Biochemist: The target is a DUF7674 domain-containing protein from Dehalogenimonas etheniformans.

Target sequence: MTYSEVISNFLISFPEFIEKAKLEETWWNPEKGDEPLLGVFFEDVVFPQMLESIKNKQNPELVKRLFEYFEDLIKAPVPFIREELRTSIMEAFGNDKIILRKARDLMGPESIKLSHEAEKSLGRE

Starting binder sequence: MMTADEVRSKLVETYQEARAILFSGDKSKEAKKEADELEEEAESLLEYAKENGILNESIEKLVGHIKKLVDHVRLR

Backbone model:
């Protein structure tokens, strides 16, 4: 799977995000030949749902599947995927220490390692 | 005179340049200075959009994303 295929691969696995992806399309438009901005996609389209679900204890199965997807994505041979996830969604989870603790309870081992790397790179830990 | 779409397109390019610096792993003072210049460009585009009544959420979000990438370069 190439870098440019990650968004389409995600939307095949999680079609419930297609409408949100369309609403955020103004920064990324494949019909105009725009390159996908993977970090922006995860932070602006995916992360808000995960945050809301963690805060309100809603959609626990969806949240579990999303964290499993990210755990697998971190391990995938996709160029710069660790850097993309570290500087986007892992940073976003760290904006609130209470949310970060709850998110880490749902993370797999590679996601936990990456979360600590993000916090260290930002001087938070 | 730029439209909102043209401002957004320039911000996408600015983001891609900041991302390239960050992903290169370059810790030099030259890389940090380049990242600072990219943030200044993003802020100028944001101010332009405000002054010309074409600011939108996409522009604001992109500027925020650029600033976060530049912060990562600074902290290396």
């Amino acid at each position: 799977m190439t870098y440019s295929e990650v968004i389409s691969n995600f939307l095949i696995s999680f079609p419930e995000f297609i409408e949100k992806a369309k609403l955020e399309e103004t920064w990324w438009n494949p019909e105009k030949g725009d390159e996908p901005l993977l970090g922006v996609f995860f932070e602006d389209v995916v992360f808000p749902q995960m945050l809301e679900s963690i805060k309100n204890k809603q959609n626990p199965e969806l949240v579990k599947r999303l964290f499993e997807y990210f755990e697998d994505l971190i391990k995938a041979p996709v160029p710069f995927i660790r850097e993309e996830l570290r500087t986007s969604i892992m940073e976003a989870f760290g904006n609130d220490k209470i949310i970060l603790r709850k998110a880490r309870d749902l993370m797999g081992p590679e996601s936990i390692k990456l979360s600590h790397e993000a916090e260290k790179s930002l001087g938070r830990e | 005179m730029m439209t909102a779409d043209e401002v957004r397109s320039k911000l996408v390019e600015t983001y891609q340049e900041a991302r390239a610096i960050l992903f290169s792993g370059d810790k030099s003072k030259e890389a940090k200075k380049e990242a600072d210049e990219l943030e200044e460009e993003a802020e100028s585009l944001l101010e332009y959009a405000k002054e010309n009544g074409i600011l939108n959420e996409s522009i604001e979000k992109l500027v925020g994303h650029i600033k976060k990438l530049v912060d990562h370069v600074r902290l290396r």

Structural biologist: Every structure and binding outcome here is a computer prediction, not a measurement.

Biochemist: What does S58Q do? In the binder's third helix, Ser58 hydrogen-bonds to the target's Thr26.

Structural biologist: Predicted affinity is essentially unchanged, so the starting design remains the incumbent, the best so far. Glutamine makes the same bond, suggesting that this target loop accepts polar partners of different lengths.

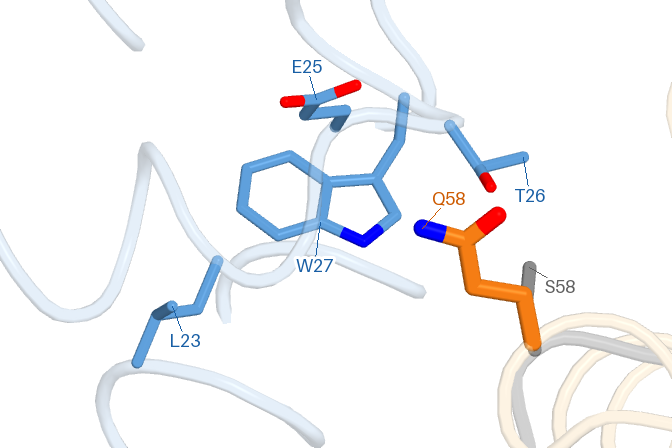
S58Q near target Thr26 and Trp27, with the old side chain gray, the new one orange and target residues blue. Only one of the repeated predictions is pictured each time, with dashes for its possible hydrogen bonds; the text goes by what most predictions agree on, which may be fewer bonds.

Biochemist: What about R19L? Arg19, in the first helix, hydrogen-bonds to target Tyr3 and forms salt bridges with Glu35 and Glu84.

Structural biologist: Predicted affinity is far lower, and the mutant cannot be placed reliably on the target. A nonpolar side chain may suit this polar patch poorly, but without a trustworthy structure that is conjecture.

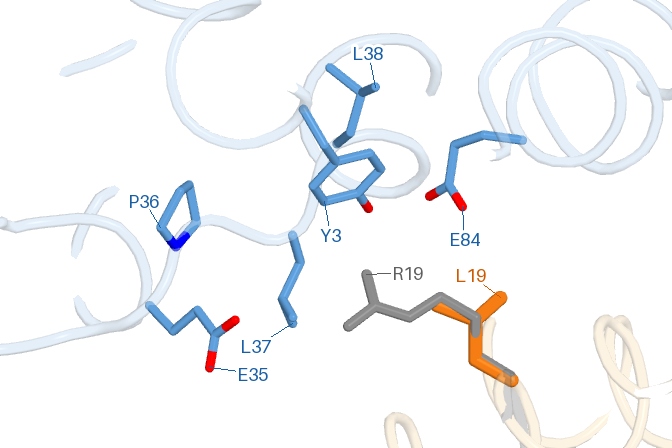
R19L with target Tyr3, Glu35 and Glu84.

Biochemist: D5T alters an aspartate early in the first helix that has no consistent contact with the target.

Structural biologist: It makes little difference to predicted binding and is not kept. Threonine finds no lasting partner either.

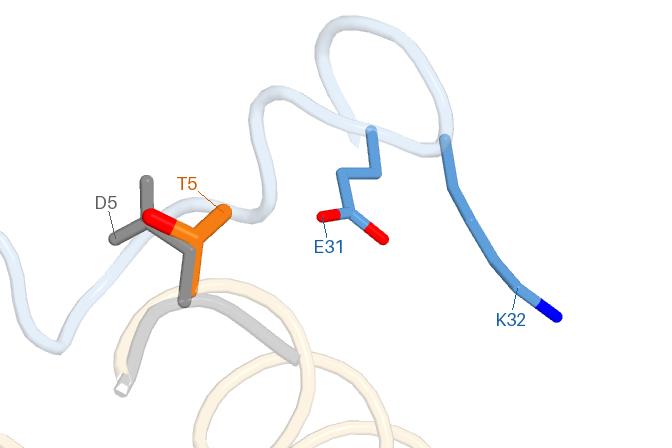
D5T near target Glu31 and Lys32.

Biochemist: And serine in place of that aspartate, D5S?

Structural biologist: Predicted affinity stays about level, and the incumbent stands. Serine also fails to engage the target, so the negative charge here seems dispensable.

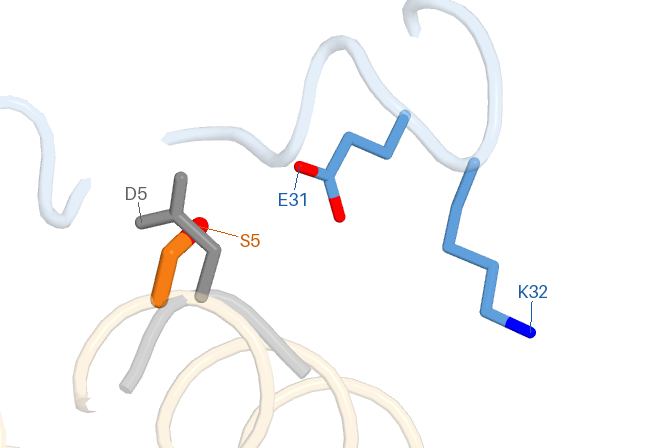
D5S near target Glu31 and Lys32.

Biochemist: R76Q changes the binder's C-terminal residue, which lies beyond the third helix and makes no regular target contact.

Structural biologist: This is predicted to improve binding, and the mutant becomes the incumbent. Gln76 has no steady partner either, but binder Arg8 gains a hydrogen bond to the backbone of target Glu25, and binder Lys68 to that of Thr87. Any benefit appears indirect, and its route is unclear.

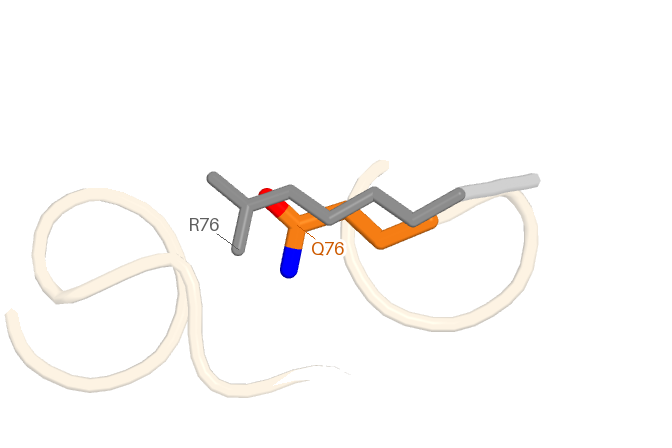
R76Q, with no target residue near enough to be drawn.

Biochemist: How does K61N fare? Lys61, in the third helix, forms a salt bridge with target Glu24.

Structural biologist: Predicted affinity is lower than the incumbent's. Asparagine loses the bridge and only grazes target Asp44, probably lacking both the reach and the charge for Glu24.

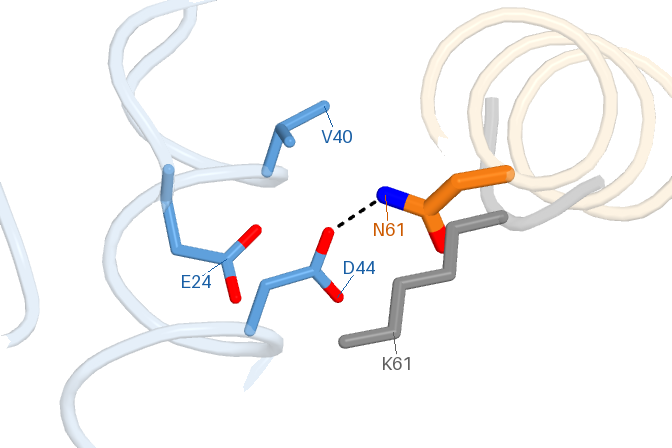
K61N with target Glu24, Val40 and Asp44.

Biochemist: Y15F removes the hydroxyl from a first-helix tyrosine that rests against target Leu37 and Val40.

Structural biologist: It is predicted to impair binding severely. Phenylalanine still contacts both residues, although binder Lys68 loses its bond to the target's Thr87 backbone. The hydroxyl evidently matters to the prediction, but the local contacts don't show why.

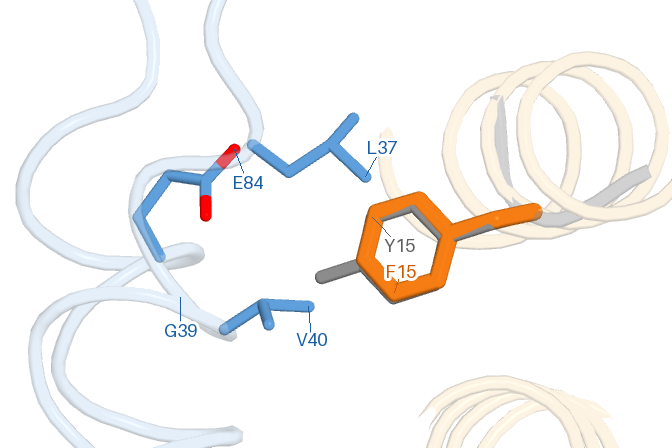
Y15F with target Leu37, Val40 and Glu84.

Biochemist: What happens with L69Y? Leu69, in the third helix, just brushes target Thr87.

Structural biologist: Predicted affinity is much lower. That is despite new hydrogen bonds from Tyr69 to target Glu84 and from binder His65 to Glu43. Perhaps the bulky ring disturbs the fit; extra bonds alone don't guarantee a better design.

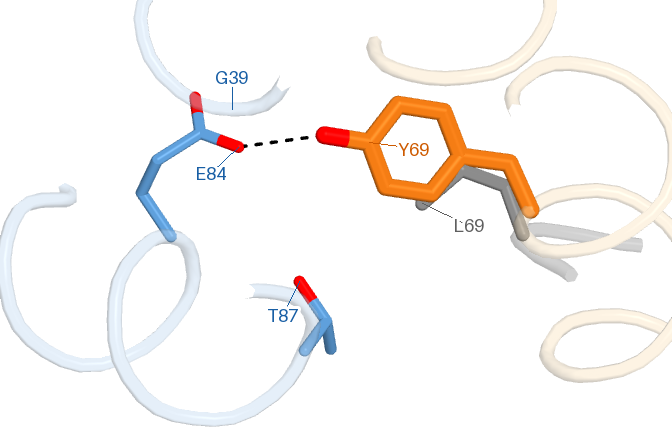
L69Y with target Gly39, Glu84 and Thr87.

Biochemist: K68E reverses a charge in the third helix. Lys68 pairs with target Glu43, bonds to the Thr87 backbone and lies against Glu91.

Structural biologist: The reversal is predicted to impair binding. Glu68 sits close to Glu43 and Glu91, so repulsion probably replaces attraction. New hydrogen bonds from binder Arg8 to the target's Thr26 backbone and binder His65 to Glu43 don't make up for it.

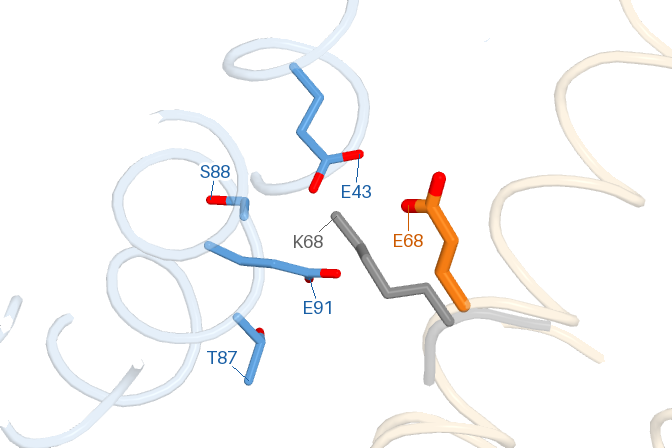
K68E with target Glu43, Thr87 and Glu91.

Biochemist: R8S/H65K alters both contacting helices. Arg8, in the first, bonds to the backbone of target Glu25 and Trp28 and touches Thr26. His65, in the third, nestles against target Val40, Glu43 and Asp44, hydrogen-bonding to Asp44.

Structural biologist: Together they give a far lower predicted affinity. Ser8 has no stable hold on the target. Lys65 keeps the Val40 contact and forms salt bridges with Glu43 and Asp44, while binder Leu62 meets target Trp27. Losing arginine's grip on the loop is a plausible cause, but the pair doesn't separate the two effects.

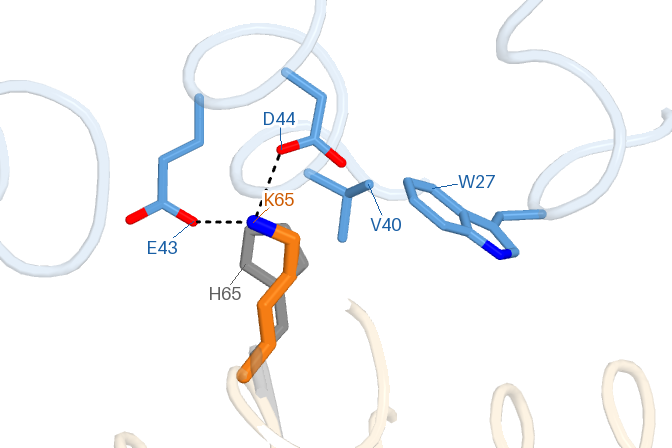
The H65K mutation with target Val40, Glu43 and Asp44.

Biochemist: What if that loop-binding arginine alone changes, as in R8Y?

Structural biologist: That mutant is predicted to impair binding. Tyrosine still bonds to the target's Glu25 backbone, and both bonds to and leans on Trp27, but the Trp28 backbone bond is gone. Arginine's flexible, positive side chain, with several hydrogen-bond donors, probably suits this acidic loop better.

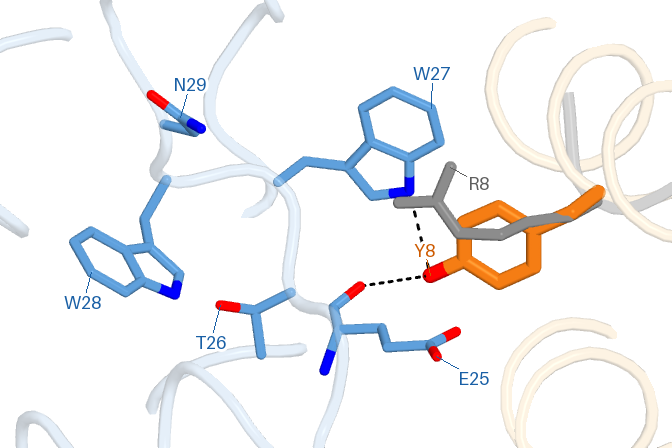
R8Y with target Glu25, Thr26, Trp27 and Trp28.

Biochemist: Y15L puts an aliphatic side chain where the tyrosine ring meets target Leu37 and Val40.

Structural biologist: Predicted affinity is sharply lower. Leucine retains Leu37 but no longer reaches Val40. Taken with phenylalanine, this suggests that hydrophobicity is insufficient and the site favors the whole tyrosine, hydroxyl included.

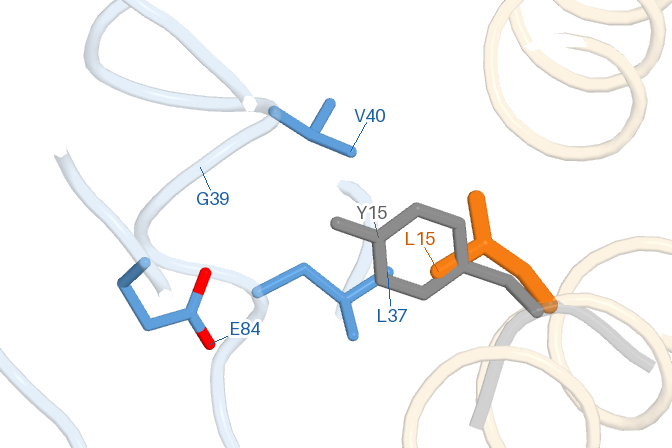
Y15L with target Leu37, Val40 and Glu84.

Biochemist: And Q16D? Gln16, in the first helix, also lies against target Leu37.

Structural biologist: Here predicted affinity is lower. Aspartate hardly reaches Leu37, and a short, charged group is probably a poor neighbor for leucine. Elsewhere, binder Arg8 gains a bond to the target's Thr26 backbone, while binder Lys68 loses its Thr87 and Glu91 contacts.

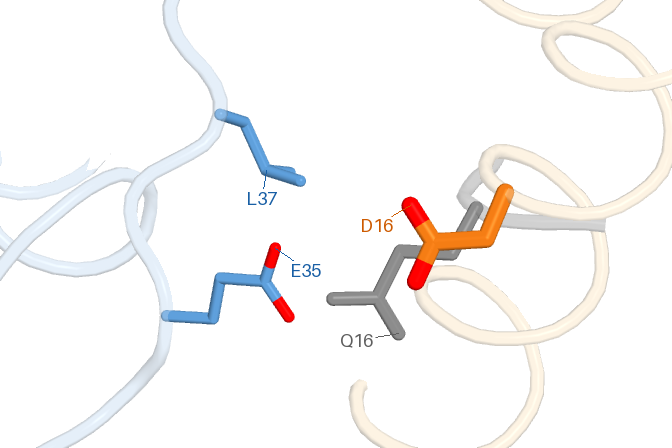
Q16D with target Glu35 and Leu37.

Biochemist: K61Q swaps the lysine paired with target Glu24 for a fairly long, neutral side chain.

Structural biologist: The swap is predicted to impair binding. Glutamine only skims target Glu24, Trp27 and Asp44, and binder Arg8 trades its backbone bond with Glu25 for one with Thr26. Since neither amide substitutes for lysine, the positive charge is probably what counts.

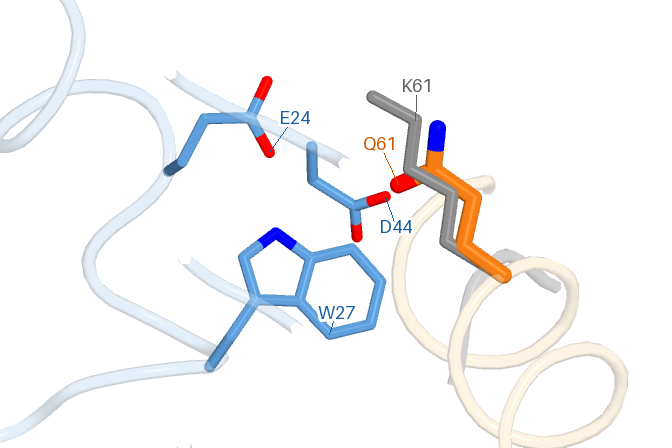
K61Q with target Glu24, Trp27 and Asp44.

Biochemist: What about H72S, late in the third helix? His72 contacts target Thr87 and Leu122 and hydrogen-bonds to Glu91.

Structural biologist: Predicted affinity is higher, and this mutant, which also carries R76Q, takes over as incumbent. Serine keeps the Glu91 bond without the ring's packing. Binder Arg8 gains a bond to the target's Thr26 backbone and binder His65 one to Glu43, while binder Lys68 leaves Glu91. The smaller residue may let the helix settle more comfortably, though those gains also appear in poorer mutants.

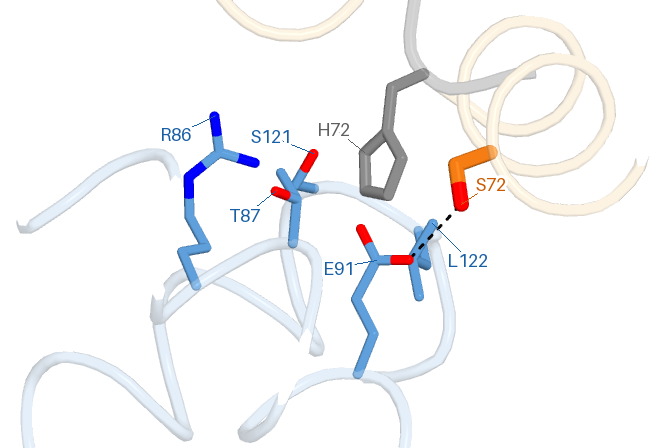
H72S with target Thr87, Glu91 and Leu122.

Biochemist: How does R8F compare? In this incumbent, Arg8 bonds to the target's Thr26 backbone and rests on Trp27.

Structural biologist: It comes out with lower predicted affinity. Phenylalanine lies against Thr26 and Trp27, but its ring cannot supply the backbone bond. As with tyrosine, aromatic contact seems a poor exchange for arginine's charge and donors.

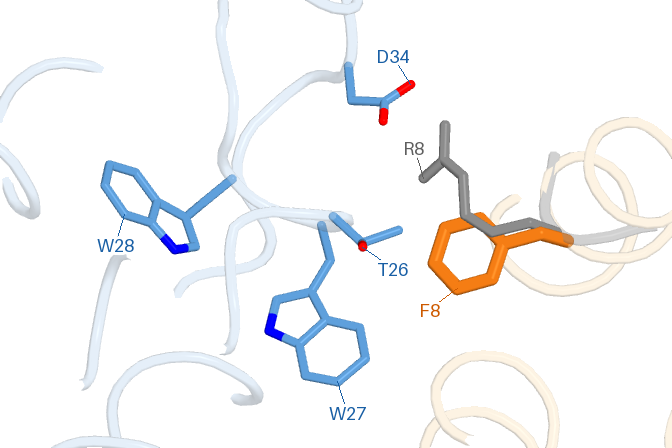
R8F with target Thr26, Trp27 and Trp28.

Biochemist: R19E/S58N combines two mutations. Arg19 bonds to target Tyr3 and pairs with Glu35 and Glu84; Ser58 bonds to target Thr26 and touches Trp27.

Structural biologist: The pair is predicted to improve binding and becomes the incumbent. Asn58 hydrogen-bonds to both the side chain and backbone of Thr26. Glu19 gives up arginine's bonds and sits near the like-charged Glu84, and binder Phe23 loses contact with target Phe80. Asparagine's extra bond might help, but neither mutation appears alone, so neither earns the credit. Arg19's salt bridges are evidently dispensable here, so leucine's result may reflect lost polarity more than lost positive charge.

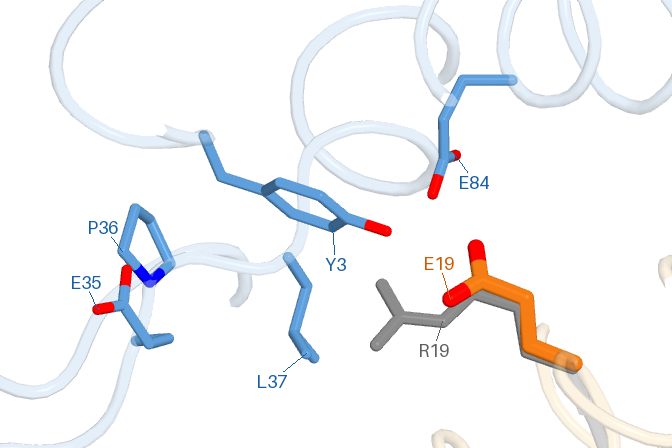
The R19E mutation with target Tyr3, Glu35 and Glu84.

Biochemist: Which design is best overall?

Structural biologist: That one, carrying R19E/S58N/H72S/R76Q. Its predicted affinity is far higher than the starting design's, and its interface is modelled with confidence.

Final binder sequence: MMTADEVRSKLVETYQEAEAILFSGDKSKEAKKEADELEEEAESLLEYAKENGILNENIEKLVGHIKKLVDSVRLQ

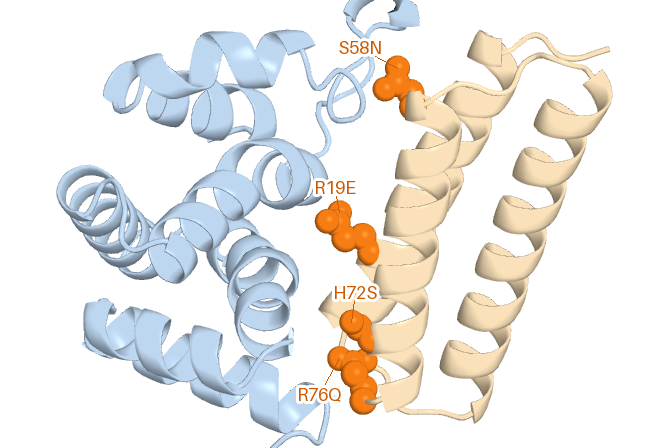
The final complex, with the target pale blue, the binder pale orange and side chains that differ from the start as orange spheres.

Biochemist: So what does this target want from a binder?

Structural biologist: The predictions favor a hydrophobic contact flanked by polar anchors. On the binder's first helix, they favor Tyr15 against target Leu37 and Val40, Gln16 beside Leu37, and Arg8 donating hydrogen bonds to the loop backbone at Glu25, Thr26 and Trp28. On the third helix, they favor lysines at 61 and 68 opposite target Glu24 and Glu43, a polar residue at 58 for Thr26, and a small one at 72 for Glu91. Neutral glutamine is preferred to arginine at 76, while position 5 is tolerant.

Binder His65 bonds to target Glu43 and Asp44, and binder Val12, Leu22, Phe23, Leu62 and Leu75 add packing, though none is varied on its own. The predictions argue against aromatics at 8, phenylalanine or leucine at 15, aspartate at 16, leucine at 19, neutral amides at 61, glutamate at 68 and tyrosine at 69. Glutamate at 19 is supported only in company with Asn58.